Biochemist: The target, a CobE/GbiG C-terminal domain-containing protein from Acetobacteraceae, has a loop phenylalanine with binder side chains gathered around it. These are the sequences.

Target: MIVGGLGCRLEASPEAMVEVVKQAIATWGLPHCFAVPPFRARHAAVQAVAQFFSLPVRTVDLLALASAQPRCLTHSERARITMGFGSIAEGCALAALGPQGRLLGARLAGEGVTCAFATRAGRVFSR

Starting binder, a 64-residue minibinder: EVRRRMRRLYRRLRRMAENGEFDDEFIADLAEVIQLFNSSGGSSSSSRALFEEFLRELQALASQ

Modelled complex:
């Protein structure tokens, strides 16, 4: 099961989000669903991604998001706003999968948008 | 000092959520408070309980 976490600025374009998700899919494959925090579930960029790929969007609990933070790769203080929605994207993908979720790689970024794909670790399923 | 920053961020986040202000600063502040709690250890069970209660309050406001 692969989950795609989405993060964006308030003014992010729907087109930019679709493009960064296309890149993530080219890298890691098609996700089973997307994951977002409750305050972004209605954002146009999130809705455009769900419609374009015909995939469901899950909202995650903030408690689950906070518990996932130690497994995120994005922790920088220098680009505070950019790193904020980047780490939220990572956290949402991990929160949707529970404590065994692991990022497939570093977040992918576009203009005001970020996505991060995660899967459940535990056993290697390559091959 | 980390605890003082967290308290200020908690108040700001609660105020933003009560006003429906889920802008870029809200996201940045939320990510920062989560990171500060996790890097400060969150070792006390009472400290963890207060943090979790705060997140439940934000969740409720965000879901309105």
């Amino acid at each position: 099961m692969i989950v795609g976490g989405l993060g964006c600025r308030l003014e992010a374009s729907p087109e930019a989000m679709v493009e960064v998700v296309k890149q993530a899919i080219a890298t890691w494959g098609l996700p089973h669903c997307f994951a977002v925090p409750p305050f972004r579930a209605r954002h146009a960029a999130v809705q455009a991604v769900a419609q374009f790929f015909s995939l469901p969007v899950r909202t995650v609990d903030l408690l689950a998001l906070a518990s996932a933070q130690p497994r995120c790769l994005t922790h920088s203080e220098r680009a505070r706003i950019t790193m904020g929605f980047g780490s939220i994207a990572e956290g949402c993908a991990l929160a949707a999968l529970g404590p065994q979720g692991r990022l497939l790689g570093a977040r992918l970024a576009g203009e005001g948008v970020t996505c991060a794909f995660a899967t459940r670790a535990g056993r290697v399923f390559s091959r | 000092e980390v605890r003082r920053r967290m308290r200020r961020l908690y108040r700001r986040l609660r105020r933003m959520a009560e006003n429906g202000e889920f802008d870029d600063e809200f996201i940045a502040d939320l990510a920062e408070v989560i990171q500060l709690f996790n890097s400060s250890g969150g070792s006390s069970s009472s400290s963890r309980a207060l943090f979790e209660e705060f997140l439940r309050e934000l969740q409720a406001l965000a879901s309105q």

How do they meet?

Structural biologist: All the structures and outcomes here are computed, and none is measured. That phenylalanine is the target's F39, contacted by binder F22, F26, I27, L30 and A62. The binder's second helix also reaches target R9, R40 and R80, while its third lies along target L62 and L63.

Biochemist: What does I27F/E32K do to the starting binder?

Structural biologist: Predicted affinity decreases sharply. In the second helix, I27 sits against target F39, R40, G84 and F85, and E32 forms a salt bridge with target R80. The variant cannot be placed reliably. A rigid ring may crowd the site and lysine may repel R80, but the two effects aren't separable here.

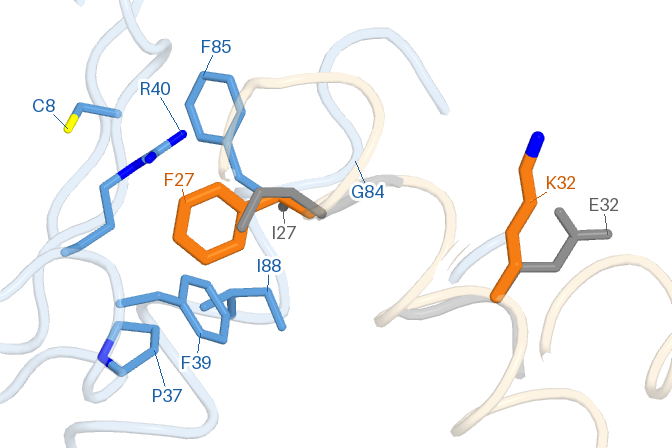
I27F/E32K near target F39, R40 and F85, with old side chains gray, new ones orange and target residues blue. Only one of the repeated predictions is pictured each time, with dashes for its possible hydrogen bonds; the text goes by what most predictions agree on, which may be fewer bonds.

Biochemist: And A62W, in the binder's third helix?

Structural biologist: It scores far below the starting design. Alanine rests on target P38 and F39. Tryptophan keeps both and adds target L62, but binder I27 loses target R40, and binder D24 ends up near the like-charged target E11. I infer that the bulk disturbs the fit elsewhere.

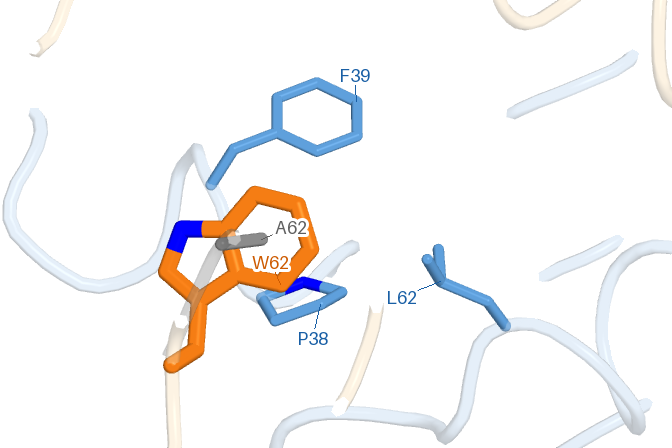
A62W beside target P38, F39 and L62.

Biochemist: How does R12L/L58Y fare?

Structural biologist: It is a much poorer predicted binder. Replacing R12 in the first helix removes a positive charge near target R80, while tyrosine replaces a third-helix leucine lying against target L62. No dependable pose emerges, so any relief of repulsion is hidden, and neither mutation can be singled out.

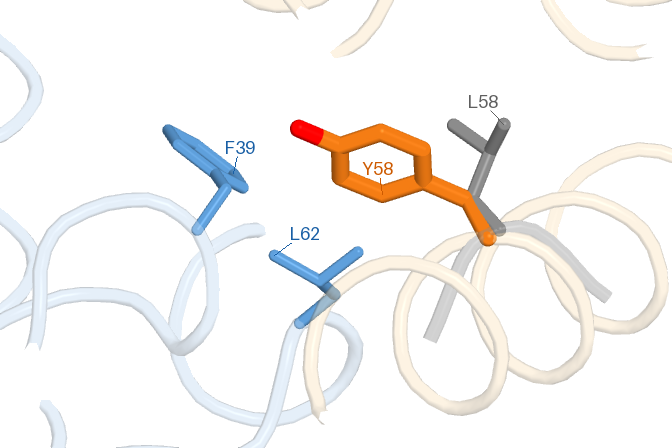
L58Y with target F39 and L62, the variant overlaid on the earlier design's pose.

Biochemist: What about I27M?

Structural biologist: Predicted affinity increases, and this becomes the working design. Methionine keeps isoleucine's contacts with target F39, R40 and F85, and trades G84 for I88. Its flexible, unbranched chain probably threads further into this hydrophobic patch.

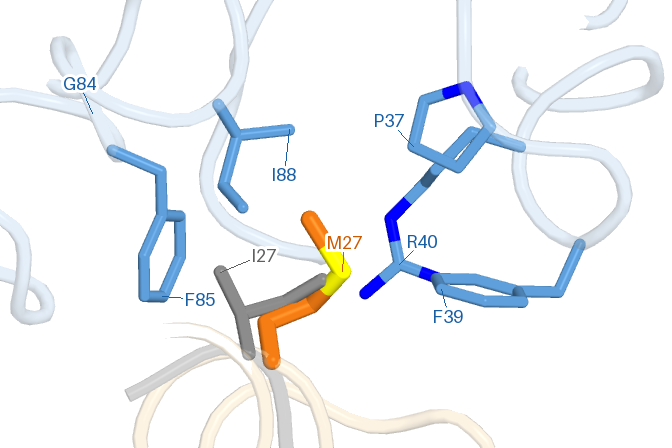
I27M among target F39, R40, G84, F85 and I88.

Biochemist: Suppose we add Q35A, in the second helix.

Structural biologist: Predicted affinity is essentially unchanged, so Q35 stays. In the working design, glutamine only grazes target Q69 and H75, and alanine still brushes Q69. There seems to be little to lose by shortening it.

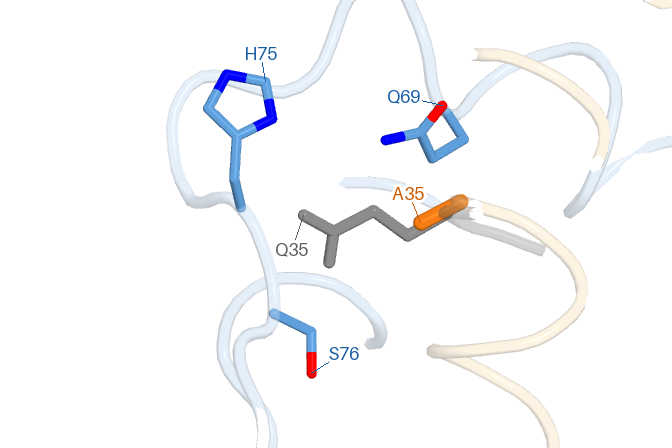
Q35A near target Q69, H75 and S76.

Biochemist: What happens with D24Q/L58Y?

Structural biologist: This variant is predicted to bind far more weakly. Binder D24, early in the second helix, makes a salt bridge with target R9, hydrogen-bonds to the target's L10 backbone and touches F85. Neutral glutamine cannot make that salt bridge. The pose becomes uncertain, but it did so with L58Y before, so the lost charge may not be the cause.

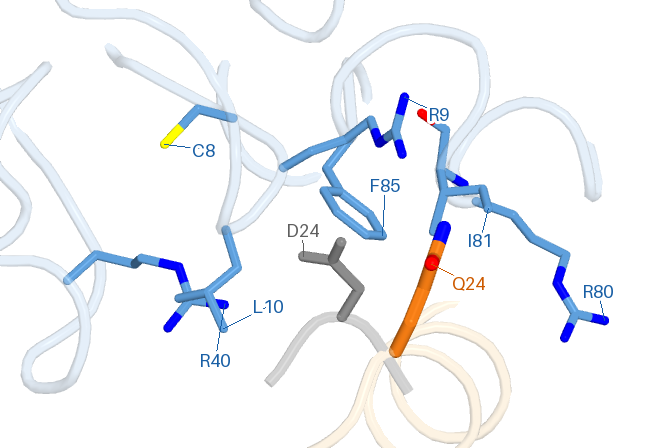
D24Q near target R9, L10 and F85, the variant superposed on the earlier design's pose.

Biochemist: And M27F on its own?

Structural biologist: Predicted affinity is much lower. The ring keeps target F39, R40 and I88 and picks up P37, but both it and binder D24 lose target F85. Since isoleucine and methionine both reach F85, shape seems to matter beyond hydrophobicity. The ring may have hurt I27F/E32K too.

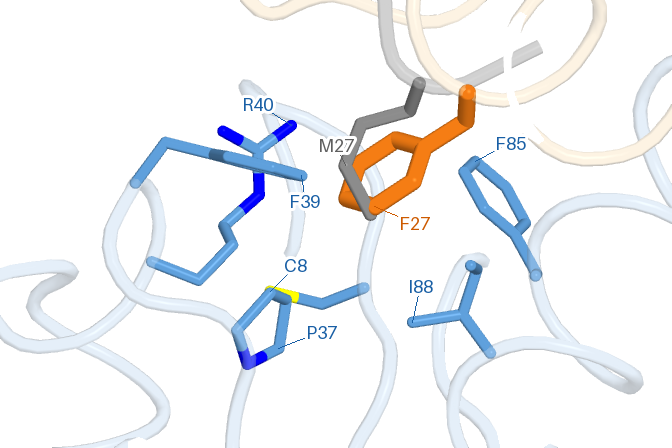
M27F among target P37, F39, R40, F85 and I88.

Biochemist: Where does I34L/L58W land?

Structural biologist: It scores far below the working design. Binder I34, in the second helix, nestles against target L65, A66 and Q69, and binder L58 against target L62. The variant has no convincing placement. That has happened with every aromatic at binder position 58, suggesting limited room, though each came with another mutation.

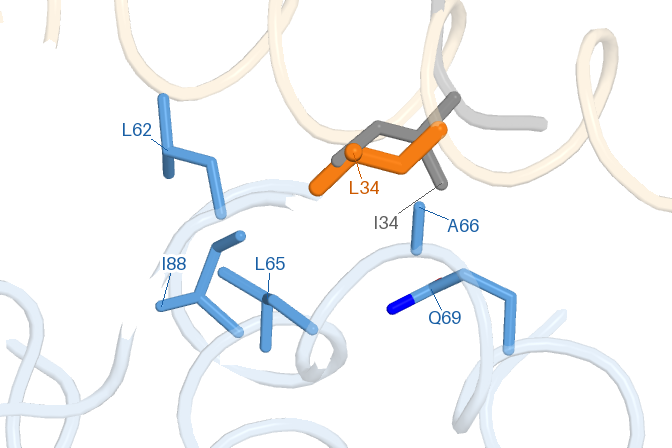
I34L near target L62, L65, A66, Q69 and I88.

Biochemist: What about E52R/L55V, both in the third helix?

Structural biologist: Predicted affinity decreases. Arginine lies against target L63 just as glutamate does. Leucine spans target L62 and L63, whereas the shorter valine reaches only L63. Reduced hydrophobic coverage is a plausible cause, though the charge reversal could also contribute.

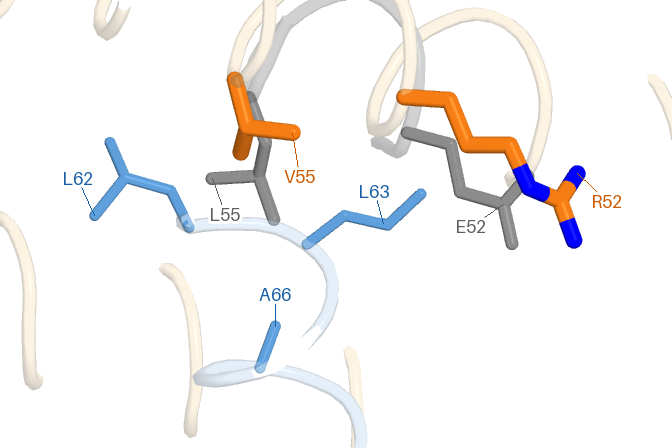
E52R/L55V along target L62, L63 and A66.

Biochemist: What does Q35R do?

Structural biologist: It makes a poorer predicted binder. Glutamine's light touches on target Q69 and H75 give way to arginine resting against target E77, with no salt bridge evident. The contacts don't really explain the drop, but an opposite charge nearby is no guarantee of a gain.

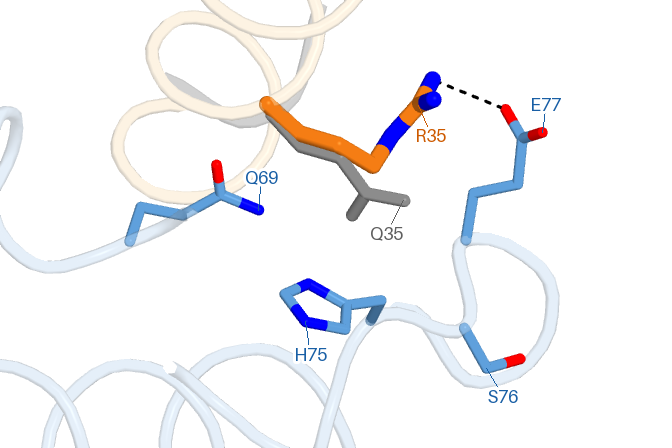
Q35R with target Q69, H75, S76 and E77.

Biochemist: And A28D/Q35A?

Structural biologist: Predicted affinity is lower. Binder A28, in the second helix, sits against target R80, while aspartate loses that contact and merely skims target G84. Alanine at 35 again brushes target Q69. Elsewhere, binder A31 gains target G84 and binder D24 loses target F85. Because Q35A alone is neutral, A28D is the likely cause.

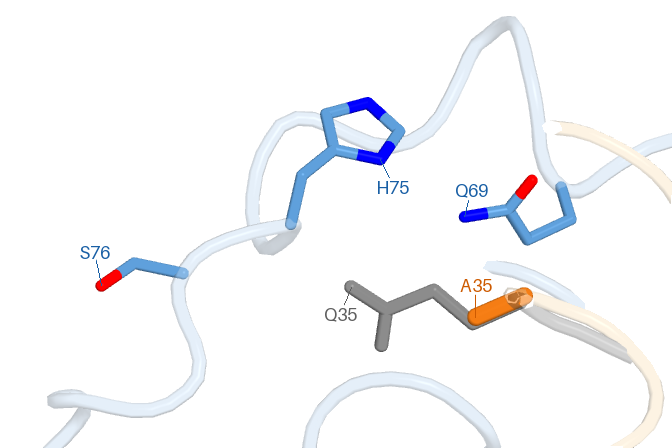
Q35A beside target Q69, H75 and S76.

Biochemist: How about D23E/F51L?

Structural biologist: Predicted affinity decreases steeply. In the binder's loop, D23 only just reaches target L10 and R40, and glutamate settles against L10. In the third helix, F51 covers target A66, but leucine finds no lasting contact. The pose shifts, costing binder N38 its hydrogen bond to target Q69 and binder D24 its contact with target F85. The ring may be a support, although either mutation could drive the shift.

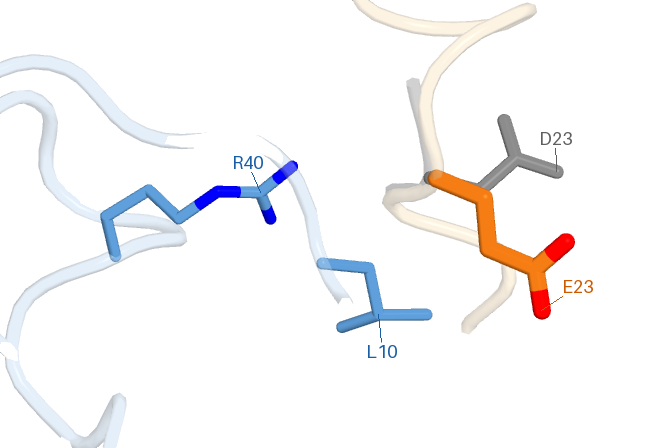
D23E near target L10 and R40.

Biochemist: What comes of F22M/E52M?

Structural biologist: The pair is predicted to bind much more weakly. Methionine at loop position 22 keeps phenylalanine's contact with target F39 and its backbone hydrogen bond to target R40. Methionine at 52 still meets target L63. Binder D24 loses target F85, but that hardly explains so large a drop. Aromatic packing at 22 might matter.

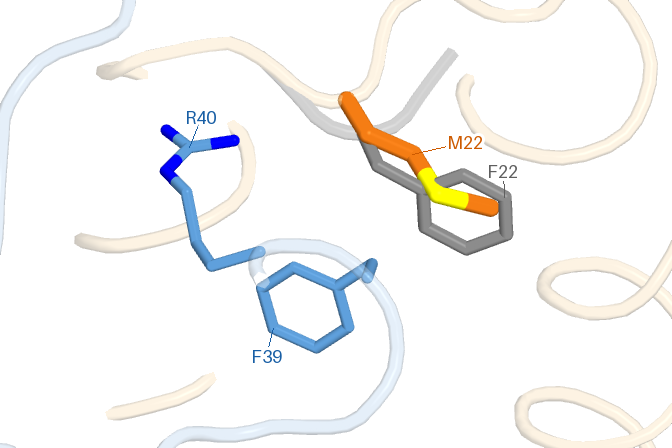
F22M beside target F39 and R40.

Biochemist: And D23E/F26K?

Structural biologist: It scores far below the working design. Binder D23 is peripheral, whereas F26, in the second helix, presses on target F39. The variant's position on the target is unresolved. Burying lysine against a phenylalanine would be costly, but D23E appears in both this and an earlier large decrease, so it remains a suspect.

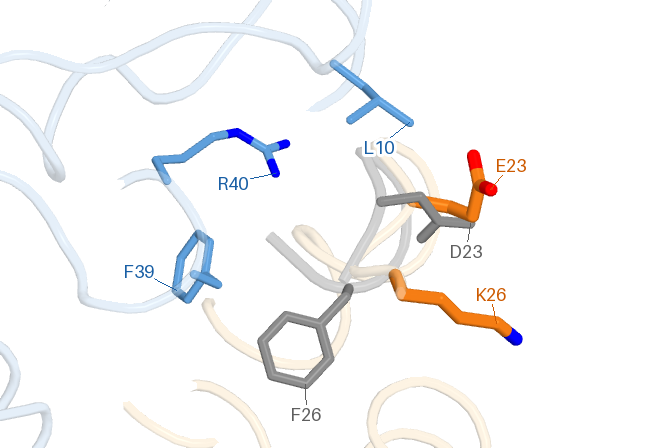
D23E/F26K with target L10, F39 and R40.

Biochemist: What is the result of F22Y/Q59T?

Structural biologist: Predicted affinity is higher, and both mutations join I27M in the working design. Tyrosine keeps an aromatic ring on target F39 and the backbone bond to target R40. In the third helix, threonine retains glutamine's hydrogen bond to the target's L62 backbone, but packs against target D61 instead of L62. Binder Q64 gains a backbone hydrogen bond to target R42.

There are costs as well. Binder M27 loses target R40, and binder D24 loses target F85 and its bond to L10 while approaching E11. So losing the F85 contact is not decisive by itself. I can't credit the gain to either mutation alone.

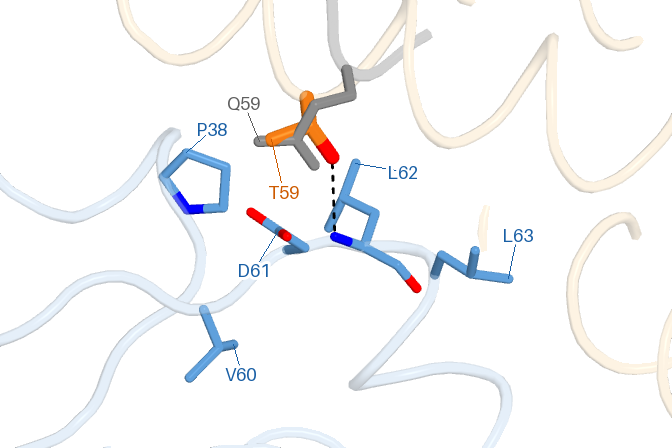
Q59T near target D61, L62 and L63.

Biochemist: What about E1S/A31L?

Structural biologist: This is a better predicted binder, and both mutations are carried forward. Neither residue at the binder's N-terminus holds on to the target. In the second helix, A31 touches target I81, while leucine reaches target I88, which binder M27 also contacts. Binder D24 recovers target L10 and F85 and leaves E11, and M27 regains target R40. Better hydrophobic filling by leucine is the natural inference, though it isn't tested alone.

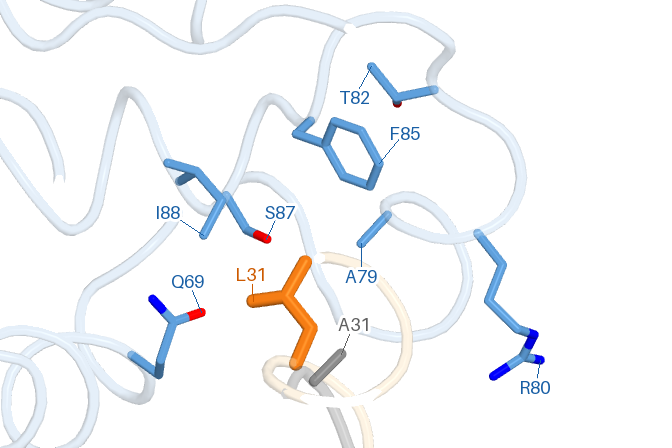
A31L with target F85, S87 and I88.

Biochemist: And L31I/T59D?

Structural biologist: Predicted affinity is far lower, so the working design stands. Isoleucine still contacts target I88. Aspartate keeps threonine's hydrogen bond to the target's L62 backbone and adds packing there, but puts a negative charge beside target D61. Repulsion could outweigh a new salt bridge between binder D29 and target R78, and isoleucine's different branching may also cost something.

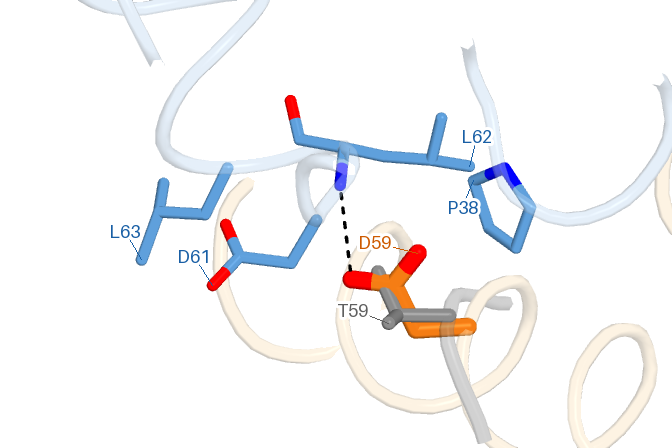
T59D beside target D61, L62 and L63.

Biochemist: Which design comes out best overall?

Structural biologist: The one carrying E1S/F22Y/I27M/A31L/Q59T. It is predicted to bind far more tightly than the start, and its interface is modelled with confidence.

Its sequence is: SVRRRMRRLYRRLRRMAENGEYDDEFMADLLEVIQLFNSSGGSSSSSRALFEEFLRELTALASQ

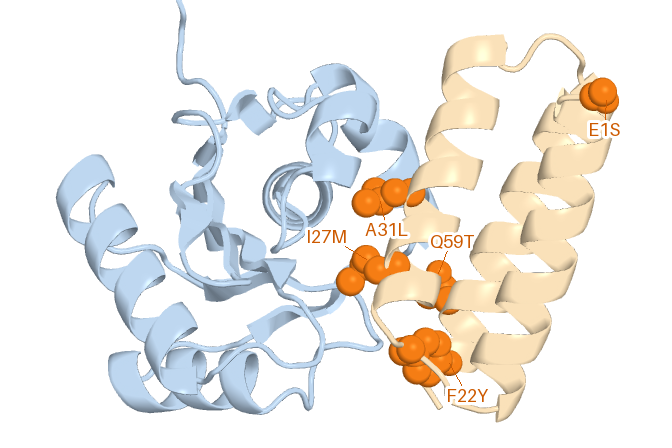
The whole final complex, with the target pale blue, the binder pale orange and side chains that differ from the start shown as orange spheres.

Biochemist: So what does this target want from a binder?

Structural biologist: The predictions favor a close hydrophobic fit around target F39, supplied by binder Y22, F26, M27, L30 and a small A62. Flexible methionine at 27 and leucine at 31 extend that surface to target I88. Along the target's L62, L63 and A66, the favored design keeps aliphatic I34, L55 and L58 and aromatic F51. At the edges, it has an acidic D24 paired with target R9 and a neutral T59 hydrogen-bonding to the target's L62 backbone.

The clearest things to avoid in the binder are phenylalanine at 27, tryptophan at 62 and arginine at 35, where alanine is tolerated. Aspartate at 28 probably hurts too. On the weaker evidence of paired mutations, the predictions also argue against aromatics at 58, lysine at 26, smaller side chains at 51 and 55, and an acid at 59 facing the target's D61.